The target was a polyisoprenoid-binding protein from Nevskiaceae, with the sequence: MRALIFALALCMSFPTFAAERTLQTAGSRIAFAFKQMNVSMDGSFKKFSGKINFDAAKPETSSIEMLVDIASISIYEEADPEVIKPIWLNAAAFPQARFVSKNVKALGGGRYQATGTLSIKGASREVTVPFEYKEQGANAIVDGQFTLKRGDYKIGEGEWSAVDIVANDVLVKFHLVVAPAAATKR

The starting design was a 93-residue minibinder: GDFAFDDDDFKILKRFLDRLEDELEDFFDPYPFDDEDSDYKERFRRLLKEAKGSDDPRALNRLLFFYYLFLKKHGDISPKEFISFLKKIIKEA

This is the structural model for those sequences.
């Protein structure tokens, strides 16, 4: 009885927000699509991490940070060495893209949106990122997409600043597997 | 955007692939020996085979981008000049 009362009191003394969840990079994907000469091309980033404090019941208390390793980009063999050069993503000077949430709100039906700052290649823009959140066993699944304009981040400079060969719109798609804090102690 | 190559444009460009192959063969044959240029020729042939053998417009798109990179290396062609060249081929067919 004393051990049970102590365990209950300890649980009740914790803050009422979700613990930080660890992004499971295995099973997760950050992908994108863009048009090159009006053909849809697909790419992904192989290395990324995140600090995800998400509370589905009180989404406004959430804090989300995502880091993407730019040099881990994979599109196709001929493009991969070019797209990390200074005129494109400039991975040598700006090795990570970063998203930091400012506000998270519910849209209903397990849907949410995060408004925050996306930083790529030294430029920062506020973006609104809709996503769906589902509990799946011990994990949660986050699925979403949003469009950015590469010109806002100077991705493609000089002769490539025109958007007629490589389109301005980049569709970002993500599928994130998020473990609970206790499962991440390994 | 508005700078589309539609399915018909890509069909025209695929018929151009035999001419493009011939031009690159002539260009490479007298070229001074360079291991990097030898790698370009072999990679171009591989991409050309993929583009000829596939209805996926992405295969042709990869080949065209690689051809642009080759021309950029050897002739300092701009992206717009390259697209203008491709559009001229399409228009003249």
């Amino acid at each position: 009885m004393r051990a049970l009362i102590f365990a209950l009191a300890l649980c009740m003394s914790f803050p009422t927000f979700a613990a930080e969840r660890t992004l499971q990079t295995a099973g997760s994907r950050i992908a994108f699509a863009f048009k090159q000469m009006n053909v849809s091309m697909d790419g992904s980033f192989k290395k990324f991490s995140g600090k995800i404090n998400f509370d589905a019941a009180k989404p406004e208390t959430s804090s989300i940070e995502m880091l993407v390793d730019i040099a881990s980009i994979s599109i196709y063999e001929e493009a991969d060495p070019e797209v990390i050069k200074p005129i494109w993503l400039n991975a040598a000077a700006f090795p990570q893209a970063r998203f930091v949430s400012k506000n998270v709100k519910a849209l209903g039906g397990g849907r949410y949106q995060a408004t925050g700052t996306l930083s790529i290649k030294g430029a920062s823009r506020e973006v609104t990122v809709p996503f769906e959140y589902k509990e799946q066993g011990a994990n949660a699944i986050v699925d979403g997409q949003f469009t950015l304009k590469r010109g806002d981040y100077k991705i493609g400079e000089g002769e490539w600043s025109a958007v007629d060969i490589v389109a301005n719109d980049v569709l970002v798609k993500f599928h994130l597997v998020v473990a609970p804090a206790a499962a991440t102690k390994r | 955007g508005d700078f589309a190559f539609d399915d018909d444009d890509f069909k025209i460009l695929k018929r151009f692939l035999d001419r493009l192959e011939d031009e690159l063969e002539d260009f490479f044959d007298p070229y001074p020996f360079d291991d990097e240029d030898s790698d370009y020729k072999e990679r171009f042939r591989r991409l050309l085979k993929e583009a000829k053998g596939s209805d996926d417009p992405r295969a042709l798109n990869r080949l065209l981008f690689f051809y642009y990179l080759f021309l950029k290396k050897h002739g300092d062609i701009s992206p717009k000049e390259f697209i203008s060249f491709l559009k001229k081929i399409i228009k003249e067919a």

The site comprised a largely nonpolar patch around target Met37, Val39 and Met41, the nearby Tyr76, Trp160 and Ile165, and acidic residues including Asp42, Glu77, Glu78, Glu82, Glu159 and Asp164. Binder helix 3 supplied much of the contact, supported by helix 4 and the N-terminal loop. All structures, and all verdicts on whether binding rose, fell or held, came from computation rather than measurement.

Each round was compared with the best design so far, called the reference. Replaced residues belong to the binder, and their contact partners to the target.

Round 1 introduced Asp35→Glu and Asn61→Val. Asp35, in helix 2, had no stable contact, while Asn61, in helix 3, hydrogen-bonded to Gln36, including its backbone, and packed against Gln36, Val39 and Met41. The pair was predicted to be helpful, and this design became the reference. Val61 kept the packing without the hydrogen bonds, and Glu35 stayed off the interface. A nonpolar side chain may suit this patch better than an amide that is costly to desolvate, although neither replacement was tested alone.

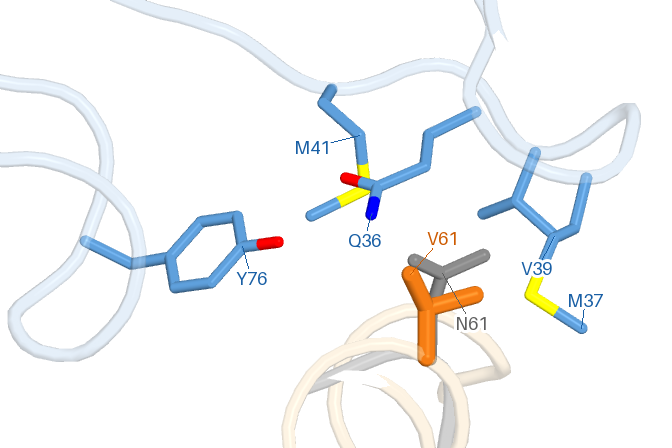
Asn61→Val with target Gln36, Met37, Val39, Met41 and Tyr76, showing the old side chain in gray, the new one in orange and target residues in blue. In every panel, a dashed line is a polar contact in that particular model; the text follows the consensus of the predictions, so the two can differ.

Round 2 combined Phe3→Leu in the N-terminal loop with Lys80→Glu in helix 4. Phe3 had grazed Asp164, and Lys80 had lightly contacted Glu159, Ala162 and Ile165. The prediction was that the pair was harmless, and the reference stood. Leu3 packed against Asp164, while Glu80 only brushed Ile165. Elsewhere, binder Phe5 gained a backbone hydrogen bond to Asn38 and binder Lys72 a salt bridge to Glu159, whereas binder Arg43 lost its bridge to Glu78 and binder Ser78 its hydrogen bond to Glu159. These shifts may have offset one another.

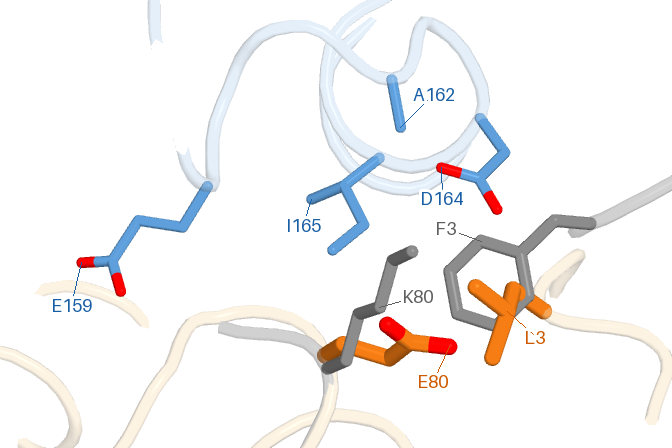
Phe3→Leu and Lys80→Glu with target Glu159, Ala162, Asp164 and Ile165.

Round 3 tested Asp26→Glu in helix 1 and Gly53→Glu in helix 2, where neither original residue had a lasting target contact. Both together were predicted to be harmless and were not retained. The glutamates also made no stable contact, which probably explains the lack of effect.

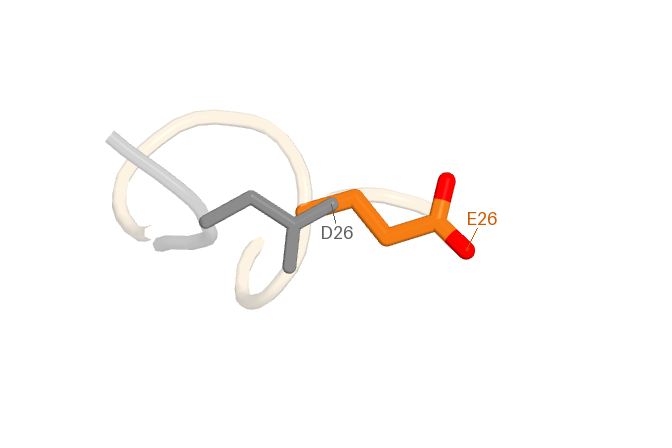
Asp26→Glu, with no target residue near enough to be drawn.

In round 4, Phe3→Leu accompanied Phe28→Tyr. Phe3 had only skimmed Asp164, and Phe28, in helix 1, lay off the interface. The combination was computed to be neutral, leaving the reference in place. Leu3 brushed Asn38 and Asp164, and the added hydroxyl of Tyr28 found no target partner.

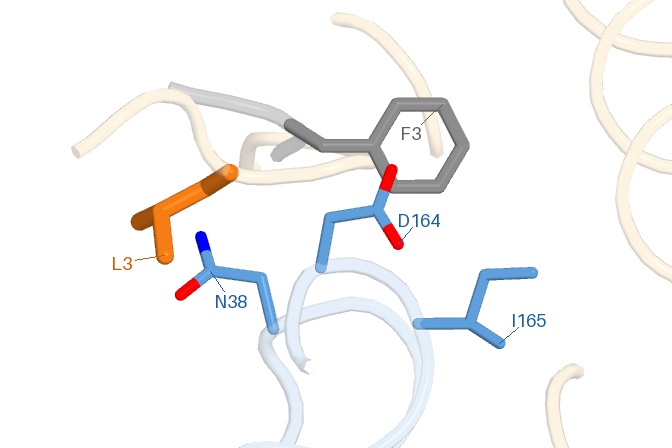
Phe3→Leu with target Asn38, Asp164 and Ile165.

Round 5 paired Phe3→His, at the marginal Asp164 contact, with Ile83→Phe in helix 4, where isoleucine had packed against Met37 and Ile165. Predicted to be harmless, these replacements were set aside. His3 had no stable partner, but Phe83 preserved the packing, suggesting that this nonpolar spot had room for an aromatic ring.

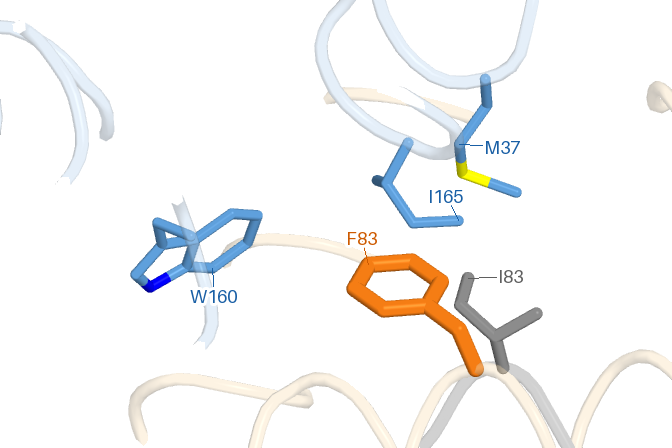
Ile83→Phe with target Met37, Trp160 and Ile165.

Round 6 placed Pro57→Lys and Phe70→Tyr in helix 3. Pro57 had rested on Val39, and Phe70 had no persistent contact. The predicted effect was neutral, so the reference was kept. Lys57 still lay against Val39, presumably through the hydrocarbon portion of its side chain, and Tyr70 did not engage the target.

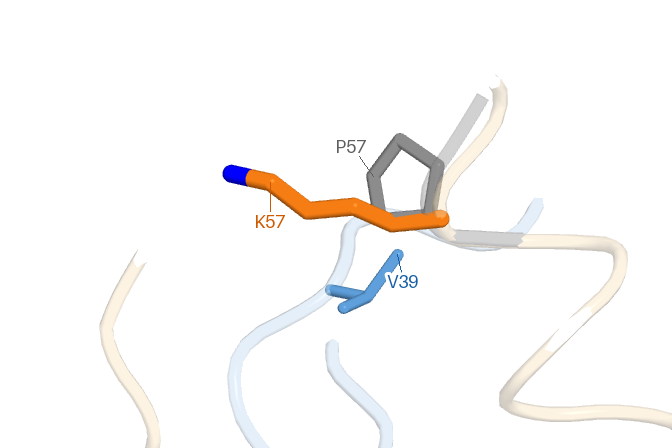
Pro57→Lys with target Val39.

Round 7 introduced Phe3→Gly and Ile83→Leu, altering the light touch on Asp164 and the packing against Met37 and Ile165, respectively. The pair was predicted to be harmless and was not adopted. Gly3 made no stable contact, and Leu83 held Ile165 but not Met37. The ring at position 3 appeared dispensable, and partial nonpolar contact at 83 seemed sufficient.

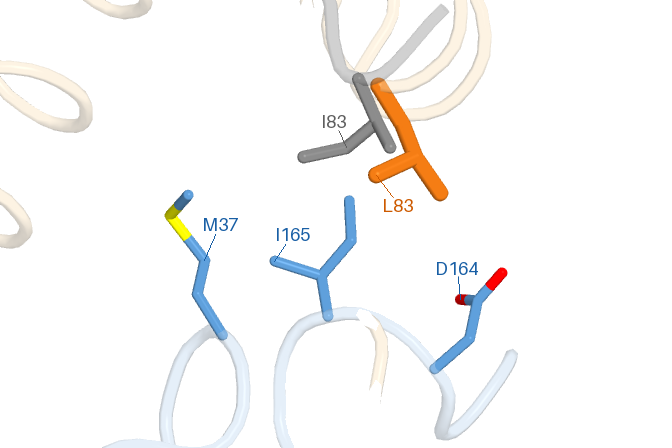
Ile83→Leu with target Met37, Asp164 and Ile165.

Round 8 joined Phe3→Leu, beside Asp164, to Leu64→Ala in helix 3, where leucine had packed against Met37. Computation rated the pair harmless, and the reference was unchanged. Leu3 rested on Asp164, and binder Ser78 lost its hydrogen bond to Glu159. Ala64 still reached Met37, so a methyl group may be enough there.

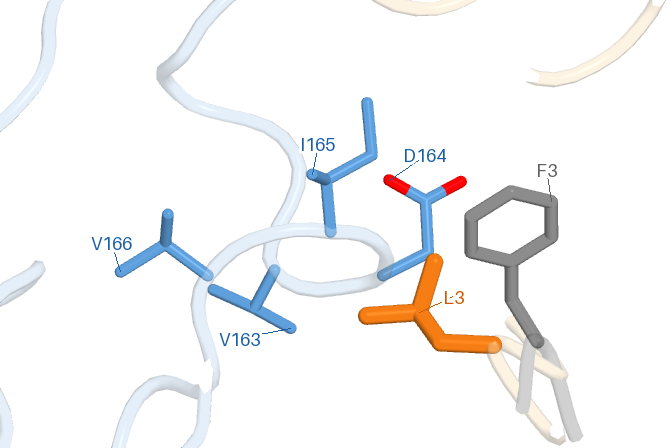
Phe3→Leu with target Val163, Asp164, Ile165 and Val166.

Round 9 placed Pro79→Glu and Ile83→Gly in helix 4. Pro79 had packed against Glu159 and Trp160, and Ile83 against Met37 and Ile165. This combination was predicted to be harmful and was discarded. Glu79 contacted Glu159 and Ile165 but left Trp160, and its charge lay near those of Glu159 and Asp164. Gly83 had no stable contact. Binder Phe5 gained a backbone hydrogen bond to Asn38, while binder Ser78 lost its bond to Glu159. Charge repulsion, lost nonpolar packing and glycine's low helix propensity could each have contributed, but their effects were not separated.

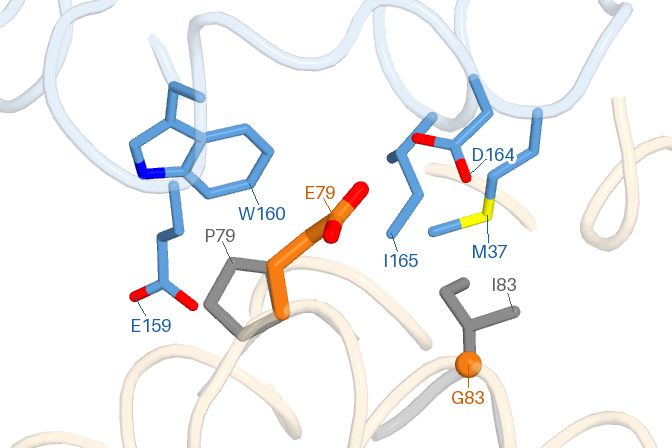
Pro79→Glu and Ile83→Gly with target Met37, Glu159, Trp160, Asp164 and Ile165.

Round 10 tested Phe3→Met, near Asp164, with Phe65→Trp in helix 3. Phe65 had packed against Tyr76, Glu78, Ala79 and Glu82. The replacements were predicted to be harmless and were not carried forward. Trp65 exchanged Ala79 for Trp160 and hydrogen-bonded to the Glu78 backbone, while Met3 brushed Met37, Asn38 and Asp164. The larger ring seemed to fit without offering a net advantage.

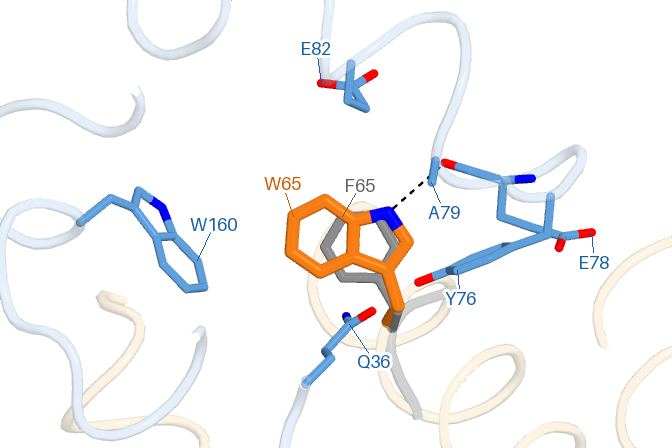
Phe65→Trp with target Gln36, Tyr76, Glu78, Ala79, Glu82 and Trp160.

Round 11 combined Phe65→Trp, at the same contact around Tyr76, with Arg43→Lys in helix 2. Arg43 had formed salt bridges with Glu77 and Glu78. The reference stayed, as the pair was predicted to be neutral. Trp65 repeated its contacts from round 10, and Lys43 kept the bridges while also packing against Glu78. Either positive side chain apparently suited this acidic loop.

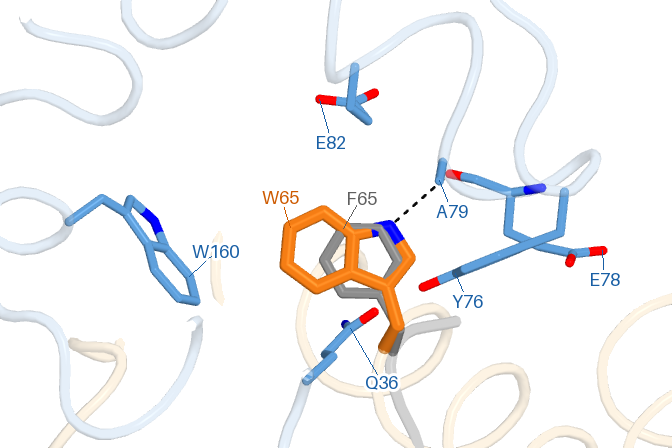
Phe65→Trp with target Gln36, Tyr76, Glu78, Ala79, Glu82 and Trp160.

Round 12 altered the N-terminal loop with Phe3→Leu and Ala4→Ser. Phe3 had grazed Asp164, and Ala4 had rested on Asn38. The pair proved harmless in the prediction and was dropped. Leu3 packed against Asp164, and Ser4 had no stable contact. Binder Phe5 gained a backbone hydrogen bond to Asn38, and binder Arg43 lost its bridge to Glu78. The loop seemed able to trade contacts at little cost.

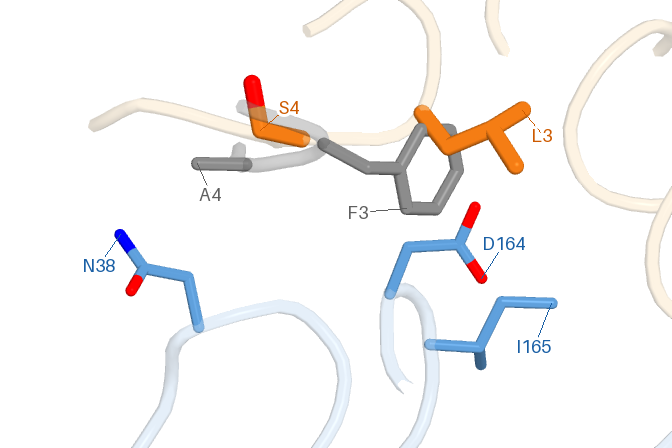
Phe3→Leu and Ala4→Ser with target Asn38, Asp164 and Ile165.

In round 13, Phe3→Met, at the slight Asp164 contact, accompanied Arg58→Gln in helix 3. Arg58 had packed against Met41 and formed a salt bridge with Asp42. A neutral effect was predicted, and neither replacement was kept. Met3 lay against Asp164, and binder Ser78 lost its bond to Glu159. Gln58 retained Met41 and hydrogen-bonded to the Ser40 backbone, perhaps compensating for the missing bridge.

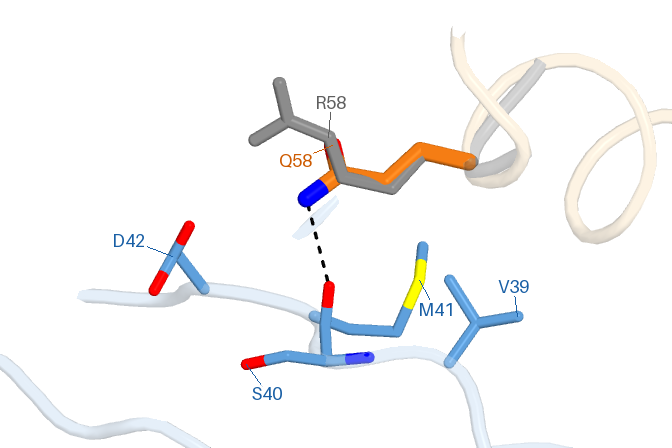
Arg58→Gln with target Val39, Ser40, Met41 and Asp42.

Round 14 introduced Phe5→Trp in the N-terminal loop and Pro57→Val, whose original residues had packed against Met37 and Val39, respectively. These were predicted to be harmless, and the reference held. Each new residue kept the same partner, suggesting that both positions tolerated a different nonpolar shape.

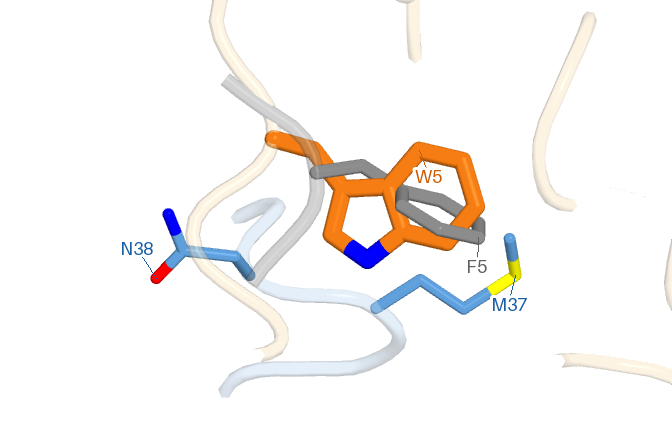
Phe5→Trp with target Met37 and Asn38.

Round 15 paired Phe10→Trp in helix 1 with Pro57→Lys. Both original residues had rested on Val39. The combination was predicted to be helpful and became the new reference. Trp10 spanned Met37 as well as Val39, Lys57 stayed against Val39, and binder Ser78 lost its bond to Glu159. Because Pro57→Lys had appeared in the neutral round 6, the indole's wider nonpolar coverage was the likelier cause, though Trp10 was never tested alone.

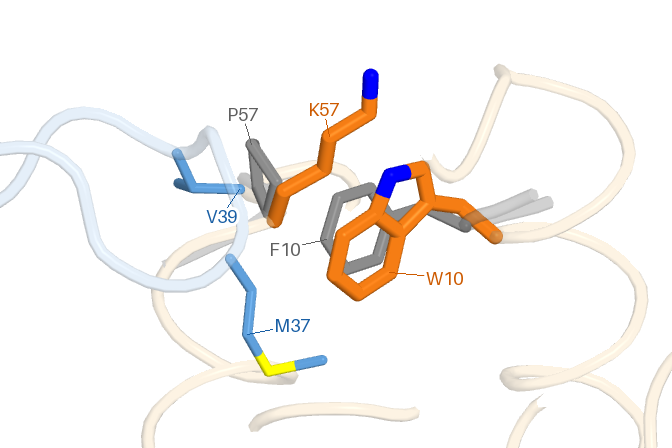
Phe10→Trp and Pro57→Lys with target Met37 and Val39.

Round 16 tested Phe3→Leu with Glu21→Lys in helix 1. In the new reference, neither original residue had a stable target contact. The pair was predicted to be harmless and was not taken forward. Lys21 remained off the interface, while Leu3 packed against Met37, Asp164 and Ile165. Why that packing brought no computed gain was unclear.

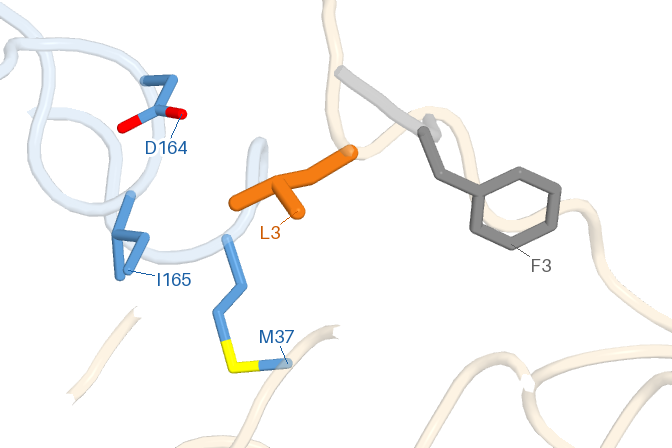
Phe3→Leu with target Met37, Asp164 and Ile165.

The best design overall came from round 15 and carried Phe10→Trp, Asp35→Glu, Pro57→Lys and Asn61→Val. It was predicted to improve on the starting design, and its interface was modelled with confidence. Its sequence was: GDFAFDDDDWKILKRFLDRLEDELEDFFDPYPFDEEDSDYKERFRRLLKEAKGSDDKRALVRLLFFYYLFLKKHGDISPKEFISFLKKIIKEA

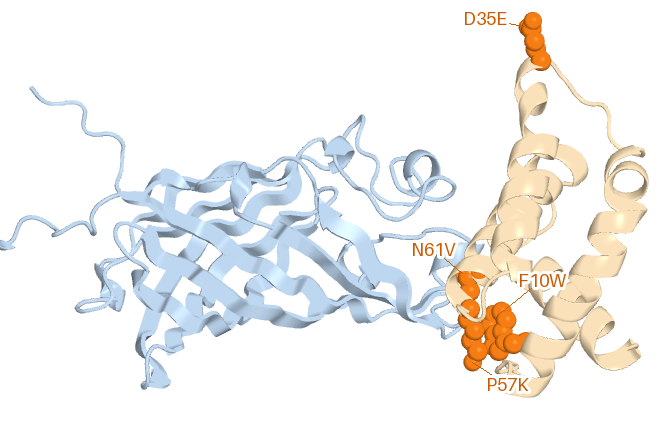
The whole final complex, with the target in pale blue, the binder in pale orange and side chains that differ from the start as orange spheres.

Overall, the predictions favored nonpolar coverage of target Met37, Val39 and Met41. Both gains included a change there, with valine at binder position 61 in one and tryptophan at 10 in the other. This patch was also covered by an aromatic residue at binder position 5, leucine or alanine at 64, and a bulky hydrophobic residue at 83, which reached Ile165. Binder position 57 accepted proline, valine or lysine against Val39. An aromatic ring at binder position 65 lay against Tyr76, while binder Tyr68 and Pro79 contacted Trp160.

The acidic residues were matched by positive side chains: binder Arg43 and Arg46 with Glu77, Arg62 with Glu78, and Arg58 with Asp42. Lysine was tolerated at 43 and glutamine at 58. Varying binder position 3 offered no evident benefit, nor did the rounds confined to peripheral positions. The combination to avoid, according to the predictions, was a negative charge at binder position 79, near target Glu159 and Asp164, together with loss of the hydrophobic side chain at 83.